Interviewer: What chemical problem does this site pose?

Designer: The target, a nuclear transport factor 2 family protein from Pseudomonadota, mixes aromatic rings and prolines with charges of both signs. A binder has to cover the greasy parts without stranding the polar ones.

Interviewer: The target sequence is: MQTIKRNILFLLGLVFVSQLSFADELKQQVWDTELAFAKSMQQRDLAAFSQFIDEEAIFFNGEDTLTGKTQIVAYWQRFFKGEVAPFSWQPQLVVVLDSGNLAHSSGPVMAPNGKAFMQFNSVWRRNPDGHWRIVFDKGAPLPPATDS

Our starting minibinder, 79 residues long, is: SVDFAELLEGLMNHAEKLPPKVMVKGLEKAIDYLKEKLAEAKAAGENSEAAITYKGDLKFAIDIYKVWKDQLKEEAAAQ

Folding the sequences together gives this model.
Amino acid sequence: MQTIKRNILFLLGLVFVSQLSFADELKQQVWDTELAFAKSMQQRDLAAFSQFIDEEAIFFNGEDTLTGKTQIVAYWQRFFKGEVAPFSWQPQLVVVLDSGNLAHSSGPVMAPNGKAFMQFNSVWRRNPDGHWRIVFDKGAPLPPATDS
Amino acid sequence: SVDFAELLEGLMNHAEKLPPKVMVKGLEKAIDYLKEKLAEAKAAGENSEAAITYKGDLKFAIDIYKVWKDQLKEEAAAQ
Repeated sequence: MQTIKRNILFLLGLVFVSQLSFADELKQQVWDTELAFAKSMQQRDLAAFSQFIDEEAIFFNGEDTLTGKTQIVAYWQRFFKGEVAPFSWQPQLVVVLDSGNLAHSSGPVMAPNGKAFMQFNSVWRRNPDGHWRIVFDKGAPLPPATDS
Repeated sequence: SVDFAELLEGLMNHAEKLPPKVMVKGLEKAIDYLKEKLAEAKAAGENSEAAITYKGDLKFAIDIYKVWKDQLKEEAAAQ
């Protein structure tokens, strides 16, 4: 009886540690995916950029939408002209749903001088093959500065 | 004609060197240009590829303009 209770507690401990490690891994995967997505823009690599976009993704373009990967790439290719990207972004916050299949990332969008002028918000979906692809993207104004 | 992405690239790549007043003026001219192009594109079709493009460009330009206009206000207040 006591040996069985000890083994059950040990197994529960292993499951608990595994759950924490997996959750941290997924958050890091999404963070790294967002970084790689942003890096494709800086590297002027439209093909790499395109690979992050889910086939059914929806990007907000002002009050309108770009619906589907083809329309998104057709619009965004304009920002890959020239040798220098007109803007950059990096993740500041990543959260992953408990299911591990959807995540939200957000952070600043910056001019080449490093000045933030917008916020991005992305939703990533984990595919059965383990890859994350963006399914929603929406810009927003910067949040108000905090006065403390 | 000049593409908004090229105009944006020019403005944003020089943003460090340009006073906020010059950035605001440049963005105002870009916005006026985009409004004109949008009106022309809408005459060819409300949901044409050109109209969708100029609507998005116009919204993006207005959002950037608001940020730089607020910076101009802050600099004026600091002087």

What kind of evidence do we have?

Designer: Every structure and binding outcome here is computed, and none is measured. The binder engages mainly through helices 1 and 3. Mutations always refer to the binder, and each variant is compared with the incumbent, the best design so far.

Interviewer: What does V67Q do, in helix 3?

Designer: Predicted affinity decreases. The valine rests against target F117, whereas the glutamine variant has no reliable pose. A polar amide is probably a poor substitute beside that ring.

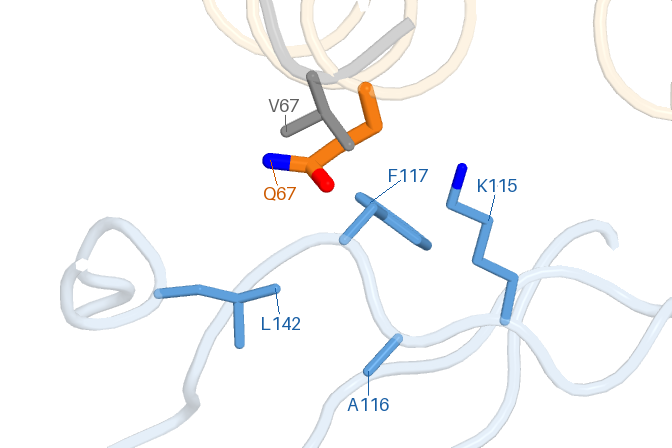
V67Q near target K115 and F117, with the old side chain gray, the new one orange and target residues blue. These views use one predicted model apiece and draw its polar contacts as dashes; a bond that most other predictions lack is treated as absent in the text.

Interviewer: And F60T, in the same helix?

Designer: It comes out behind in the prediction. The phenylalanine touches target F87, F117 and M118, a nonpolar patch that little threonine presumably cannot cover. The variant's placement is uncertain, and the starting design stays.

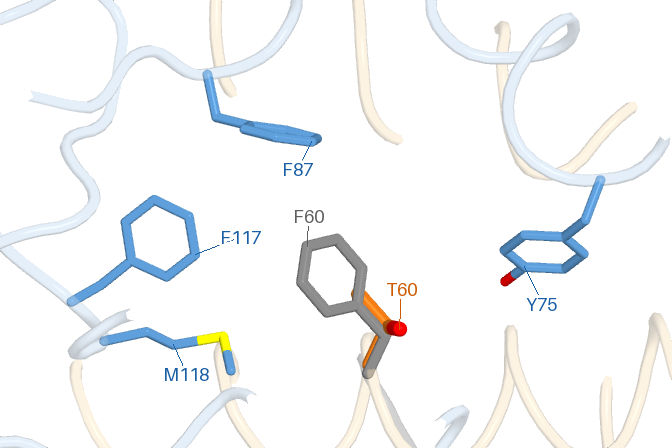
F60T laid onto the earlier pose, with target Y75, F87, F117 and M118.

Interviewer: What about E9D/I64L/W68Y, spanning both helices?

Designer: Predicted affinity rises, making this the incumbent. The pose shifts: binder position 64 moves from target F117 to A111, and position 68 from target K115 to N113, while the shorter acid at 9 still only grazes the target. Binder F60 gains target F79 and P86, and binder D63 meets target F117. Binder D3 loses its salt bridge to target R78, and binder M12 leaves target A111 and F117. The new seating may fit better, but no single mutation can take credit.

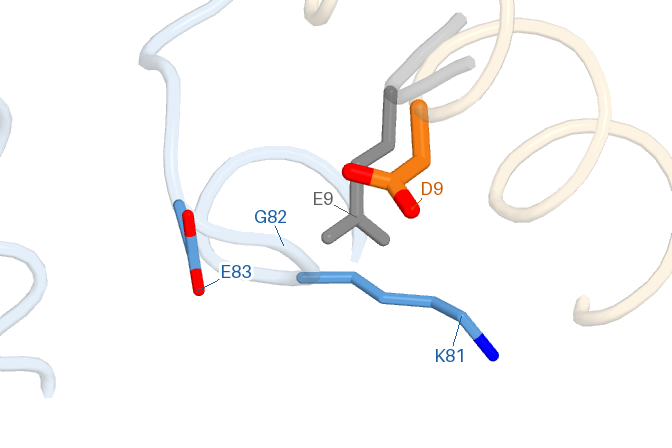
E9D, with the old binder laid onto the new pose, beside target K81, G82 and E83.

Interviewer: How does K55V/V67I fare, in helix 3?

Designer: Predicted affinity falls sharply, and no dependable pose emerges. Valine cannot replace the lysine's salt bridge to target D64, and isoleucine adds bulk where V67 nestles against target A111, K115 and F117. Either could be responsible.

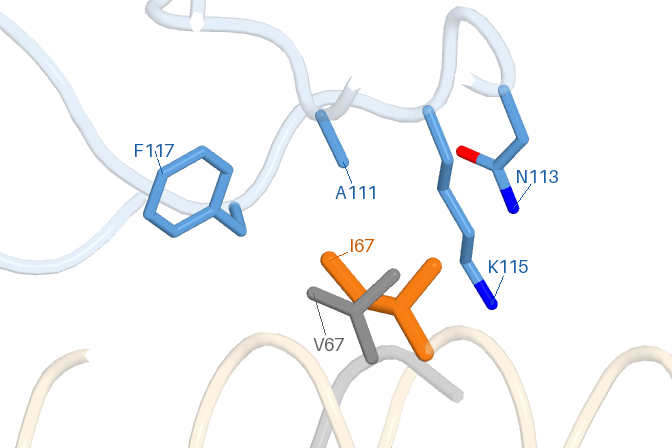
V67I beside target A111, N113, K115 and F117.

Interviewer: And K55R?

Designer: This is expected to be a much stronger binder, and it becomes the incumbent. The salt bridge to target D64 persists, and binder K59 picks up target G62. Arginine's flat guanidinium can offer a carboxylate paired hydrogen bonds, which may explain the gain.

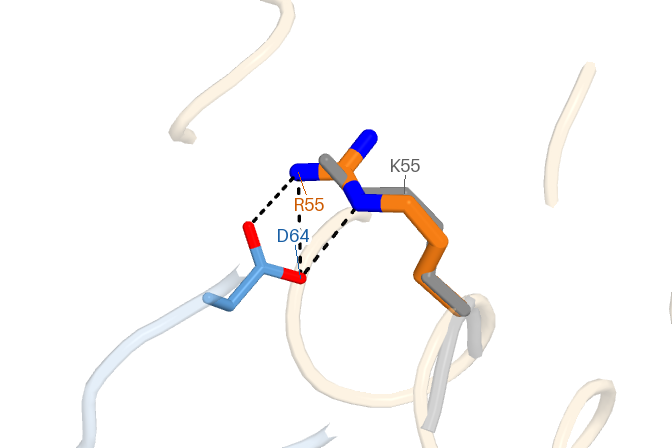
K55R beside target D64.

Interviewer: What happens with D9H, in helix 1?

Designer: Predicted affinity is essentially unchanged, so D9 stays. The aspartate only brushes the target loop, while histidine packs against target K81 and G82 and hydrogen-bonds to their backbone. Binder L64 loses target A111, however, perhaps cancelling the benefit.

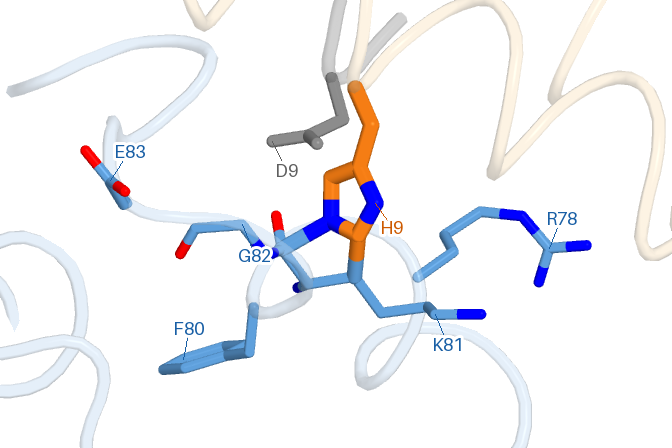
D9H near target K81, G82 and E83.

Interviewer: And V67A, in helix 3?

Designer: It comes out behind in the prediction. Valine reaches both A111 and F117 on the target; alanine keeps only F117, although binder Q71 gains packing with target N113. Removing two methyl groups probably leaves this spot underfilled.

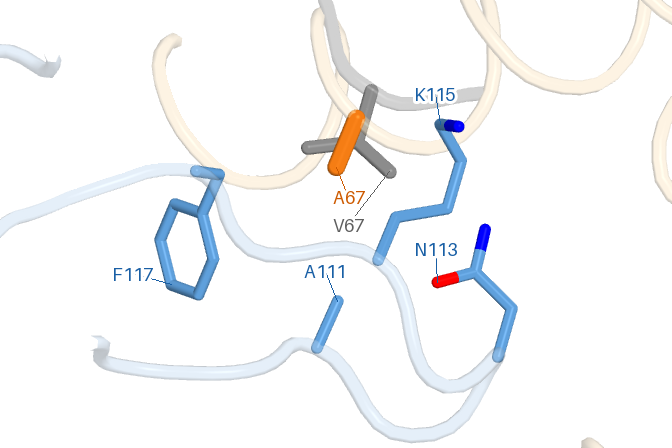
V67A beside target A111, N113, K115 and F117.

Interviewer: What does E6M/L8T/Q71K bring?

Designer: A large decrease in predicted affinity, with no trustworthy pose. In the incumbent, binder E6 has no lasting contact, L8 lies against target P86, and Q71 hydrogen-bonds to target N113. Threonine offers less nonpolar surface and lysine cannot accept a hydrogen bond, but the three effects are inseparable.

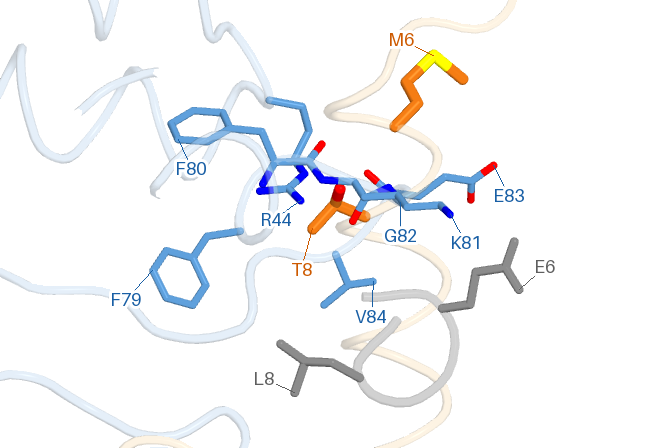
L8T and E6M laid onto the earlier pose, near target F79, K81 and V84.

Interviewer: What about D70E, in helix 3?

Designer: The prediction hardly moves, and the incumbent stands. Neither acid holds a steady contact with the target, so the extra methylene seems to matter little here.

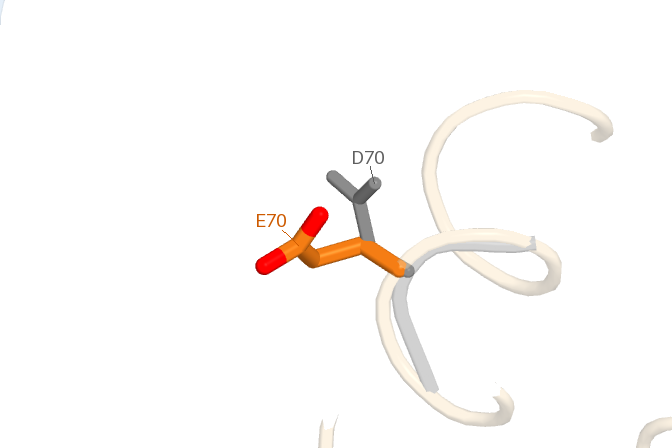
D70E, with no target residue close enough to be drawn.

Interviewer: And R55K/V67L?

Designer: This is expected to be a far weaker binder, and its pose is unresolved. It gives up the arginine paired with target D64, which alone could explain a large loss. Leucine might also fit differently from valine against target A111 and F117, but this variant cannot tell us.

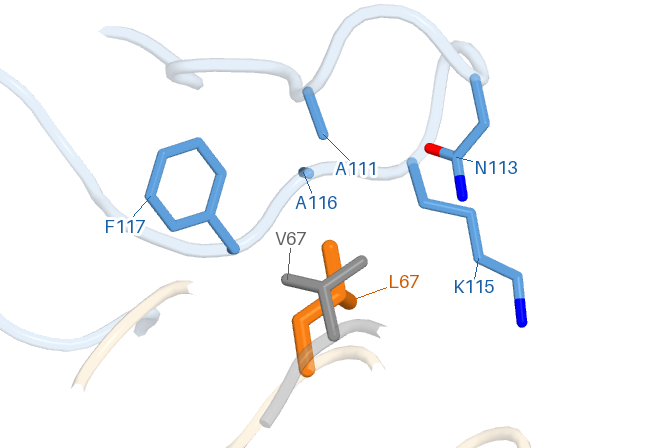
V67L near target A111, K115 and F117.

Interviewer: How does G56H/E74D do, again in helix 3?

Designer: Predicted affinity falls. Glycine only skims target N61 and Y75, whereas histidine packs on both, plus target D64 and L66. The shorter acid at 74 keeps the salt bridge to target K115. Binder A5, L8 and R55 gain packing, but binder K59 loses target G62 and binder L64 loses target A111. The added ring may disturb the seating, though the mutations are not separated.

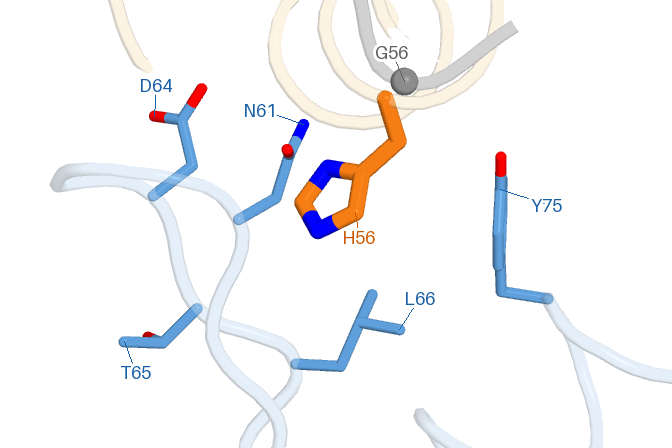
G56H among target N61, D64, L66 and Y75.

Interviewer: What about D3E/L8I/Q71Y?

Designer: It comes out far behind in the prediction. Binder E3 gains a salt bridge to target K81, and binder F4 and A5 add packing. Yet isoleucine loses the leucine's hold on target P86, and tyrosine merely brushes target N113, where glutamine makes a hydrogen bond. Those losses plausibly outweigh the gains.

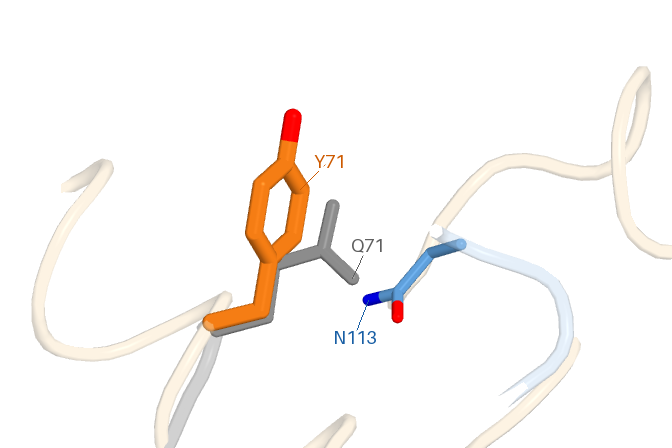
Q71Y beside target N113.

Interviewer: And N13S/T53S, with one mutation in each helix?

Designer: Predicted affinity increases, and both serines carry forward. Position 13 gives up a hydrogen bond to the backbone of target V84, while position 53 goes from grazing target Y75 to packing against it. Binder A5 and D9 gain target K81, and binder L8 gains target F79. Smaller side chains may let the helices settle closer, though the credit belongs to the pair.

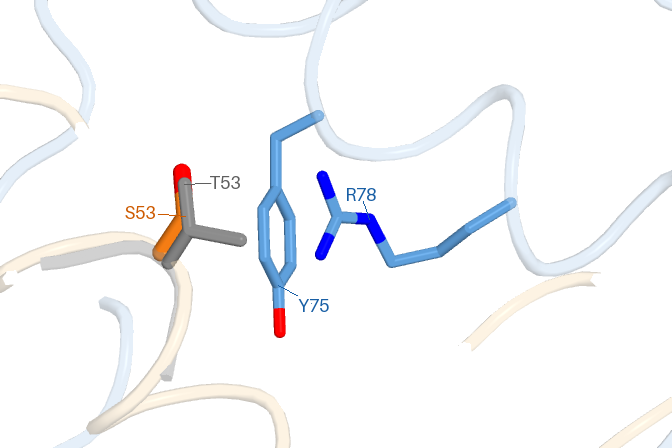
T53S beside target Y75 and R78.

Interviewer: What does M12Q/I52V do?

Designer: Predicted affinity decreases steeply. Methionine spans target V84, P86 and P112, but glutamine retains only P86. Valine at 52 still touches target D64, as isoleucine does. Binder A5 also loses target R78, and binder D9 loses target K81. A polar amide on that greasy surface is the likelier cause, though it is not tested alone.

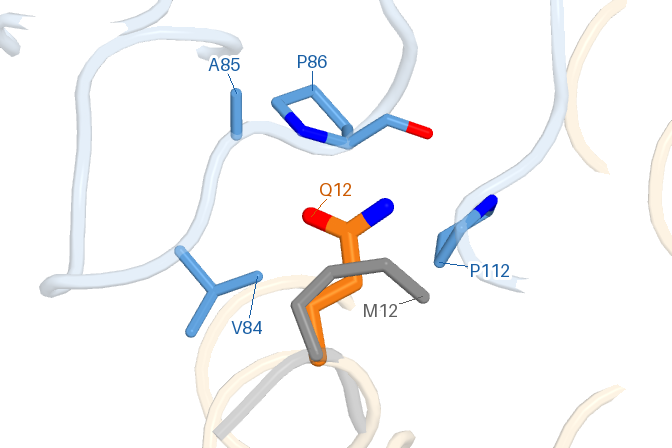
M12Q near target V84, A85, P86 and P112.

Interviewer: And L18S/D70E, in a loop and helix 3?

Designer: It comes out ahead in the prediction and takes over as incumbent. Position 18 has no steady target contact before or after, and E70 only just reaches target K115. Elsewhere, binder F4 gains target R78, while binder Y68 packs on target P112 and hydrogen-bonds to the backbone of target N113. The effect looks indirect. D70E alone is neutral on an earlier incumbent, which hints at a role for L18S without proving it.

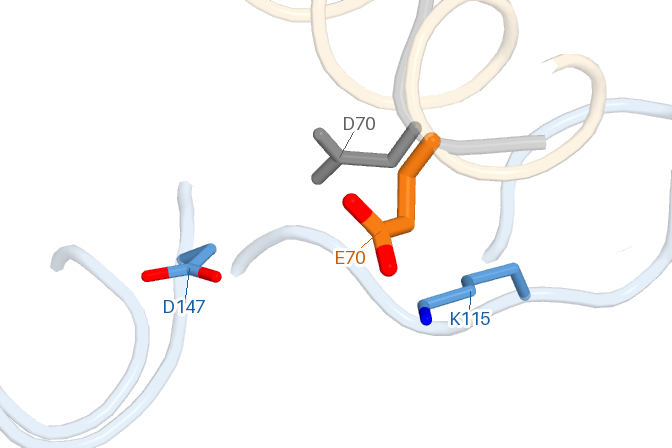
D70E near target K115 and D147.

Interviewer: What about D63Q, in helix 3?

Designer: Predicted affinity stays about level, so D63 remains. Both side chains lie against target F117, suggesting that this contact does not need the charge.

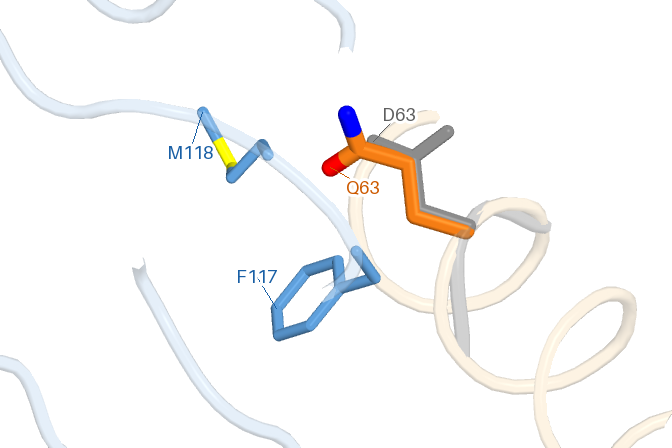
D63Q beside target F117 and M118.

Interviewer: Which design is best overall?

Designer: The one carrying E9D/N13S/L18S/T53S/K55R/I64L/W68Y/D70E. Its modelled interface is confident, and its predicted affinity is far above the start's.

Its sequence is: SVDFAELLDGLMSHAEKSPPKVMVKGLEKAIDYLKEKLAEAKAAGENSEAAISYRGDLKFAIDLYKVYKEQLKEEAAAQ

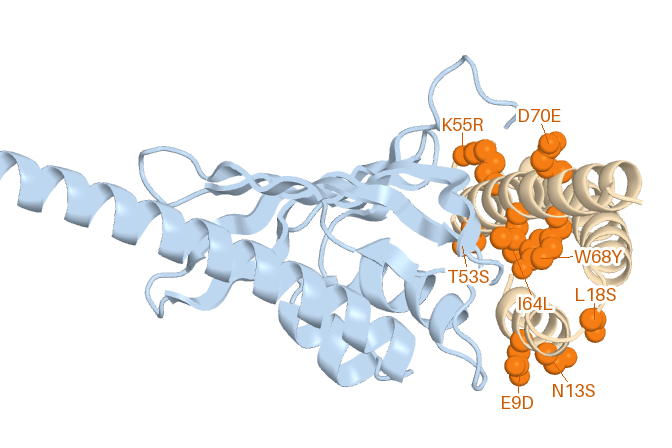
The final complex, with the target pale blue, the binder pale orange and side chains that differ from the start as orange spheres.

Interviewer: So what does this target want from a binder?

Designer: The predictions favor a nonpolar center with polar anchors around it. Single mutations support arginine at binder position 55 for target D64, phenylalanine at 60 for the patch around target F87, and valine at 67 against target A111 and F117.

Combined mutations suggest, less firmly, keeping binder L8 and M12 over target P86, and binder Q71 as a hydrogen-bond partner for target N113. The best model also places binder L64 on target A111 and binder Y68 by target P112 and N113, with small serines at binder 13 and 53. Binder D57 pairs with target R78, and binder E74 with target K115.

Binder positions 9, 63 and 70 tolerate the swaps tried. The predictions disfavor shrinking the central nonpolar side chains, making them polar, or trading established contacts for new ones at the edge.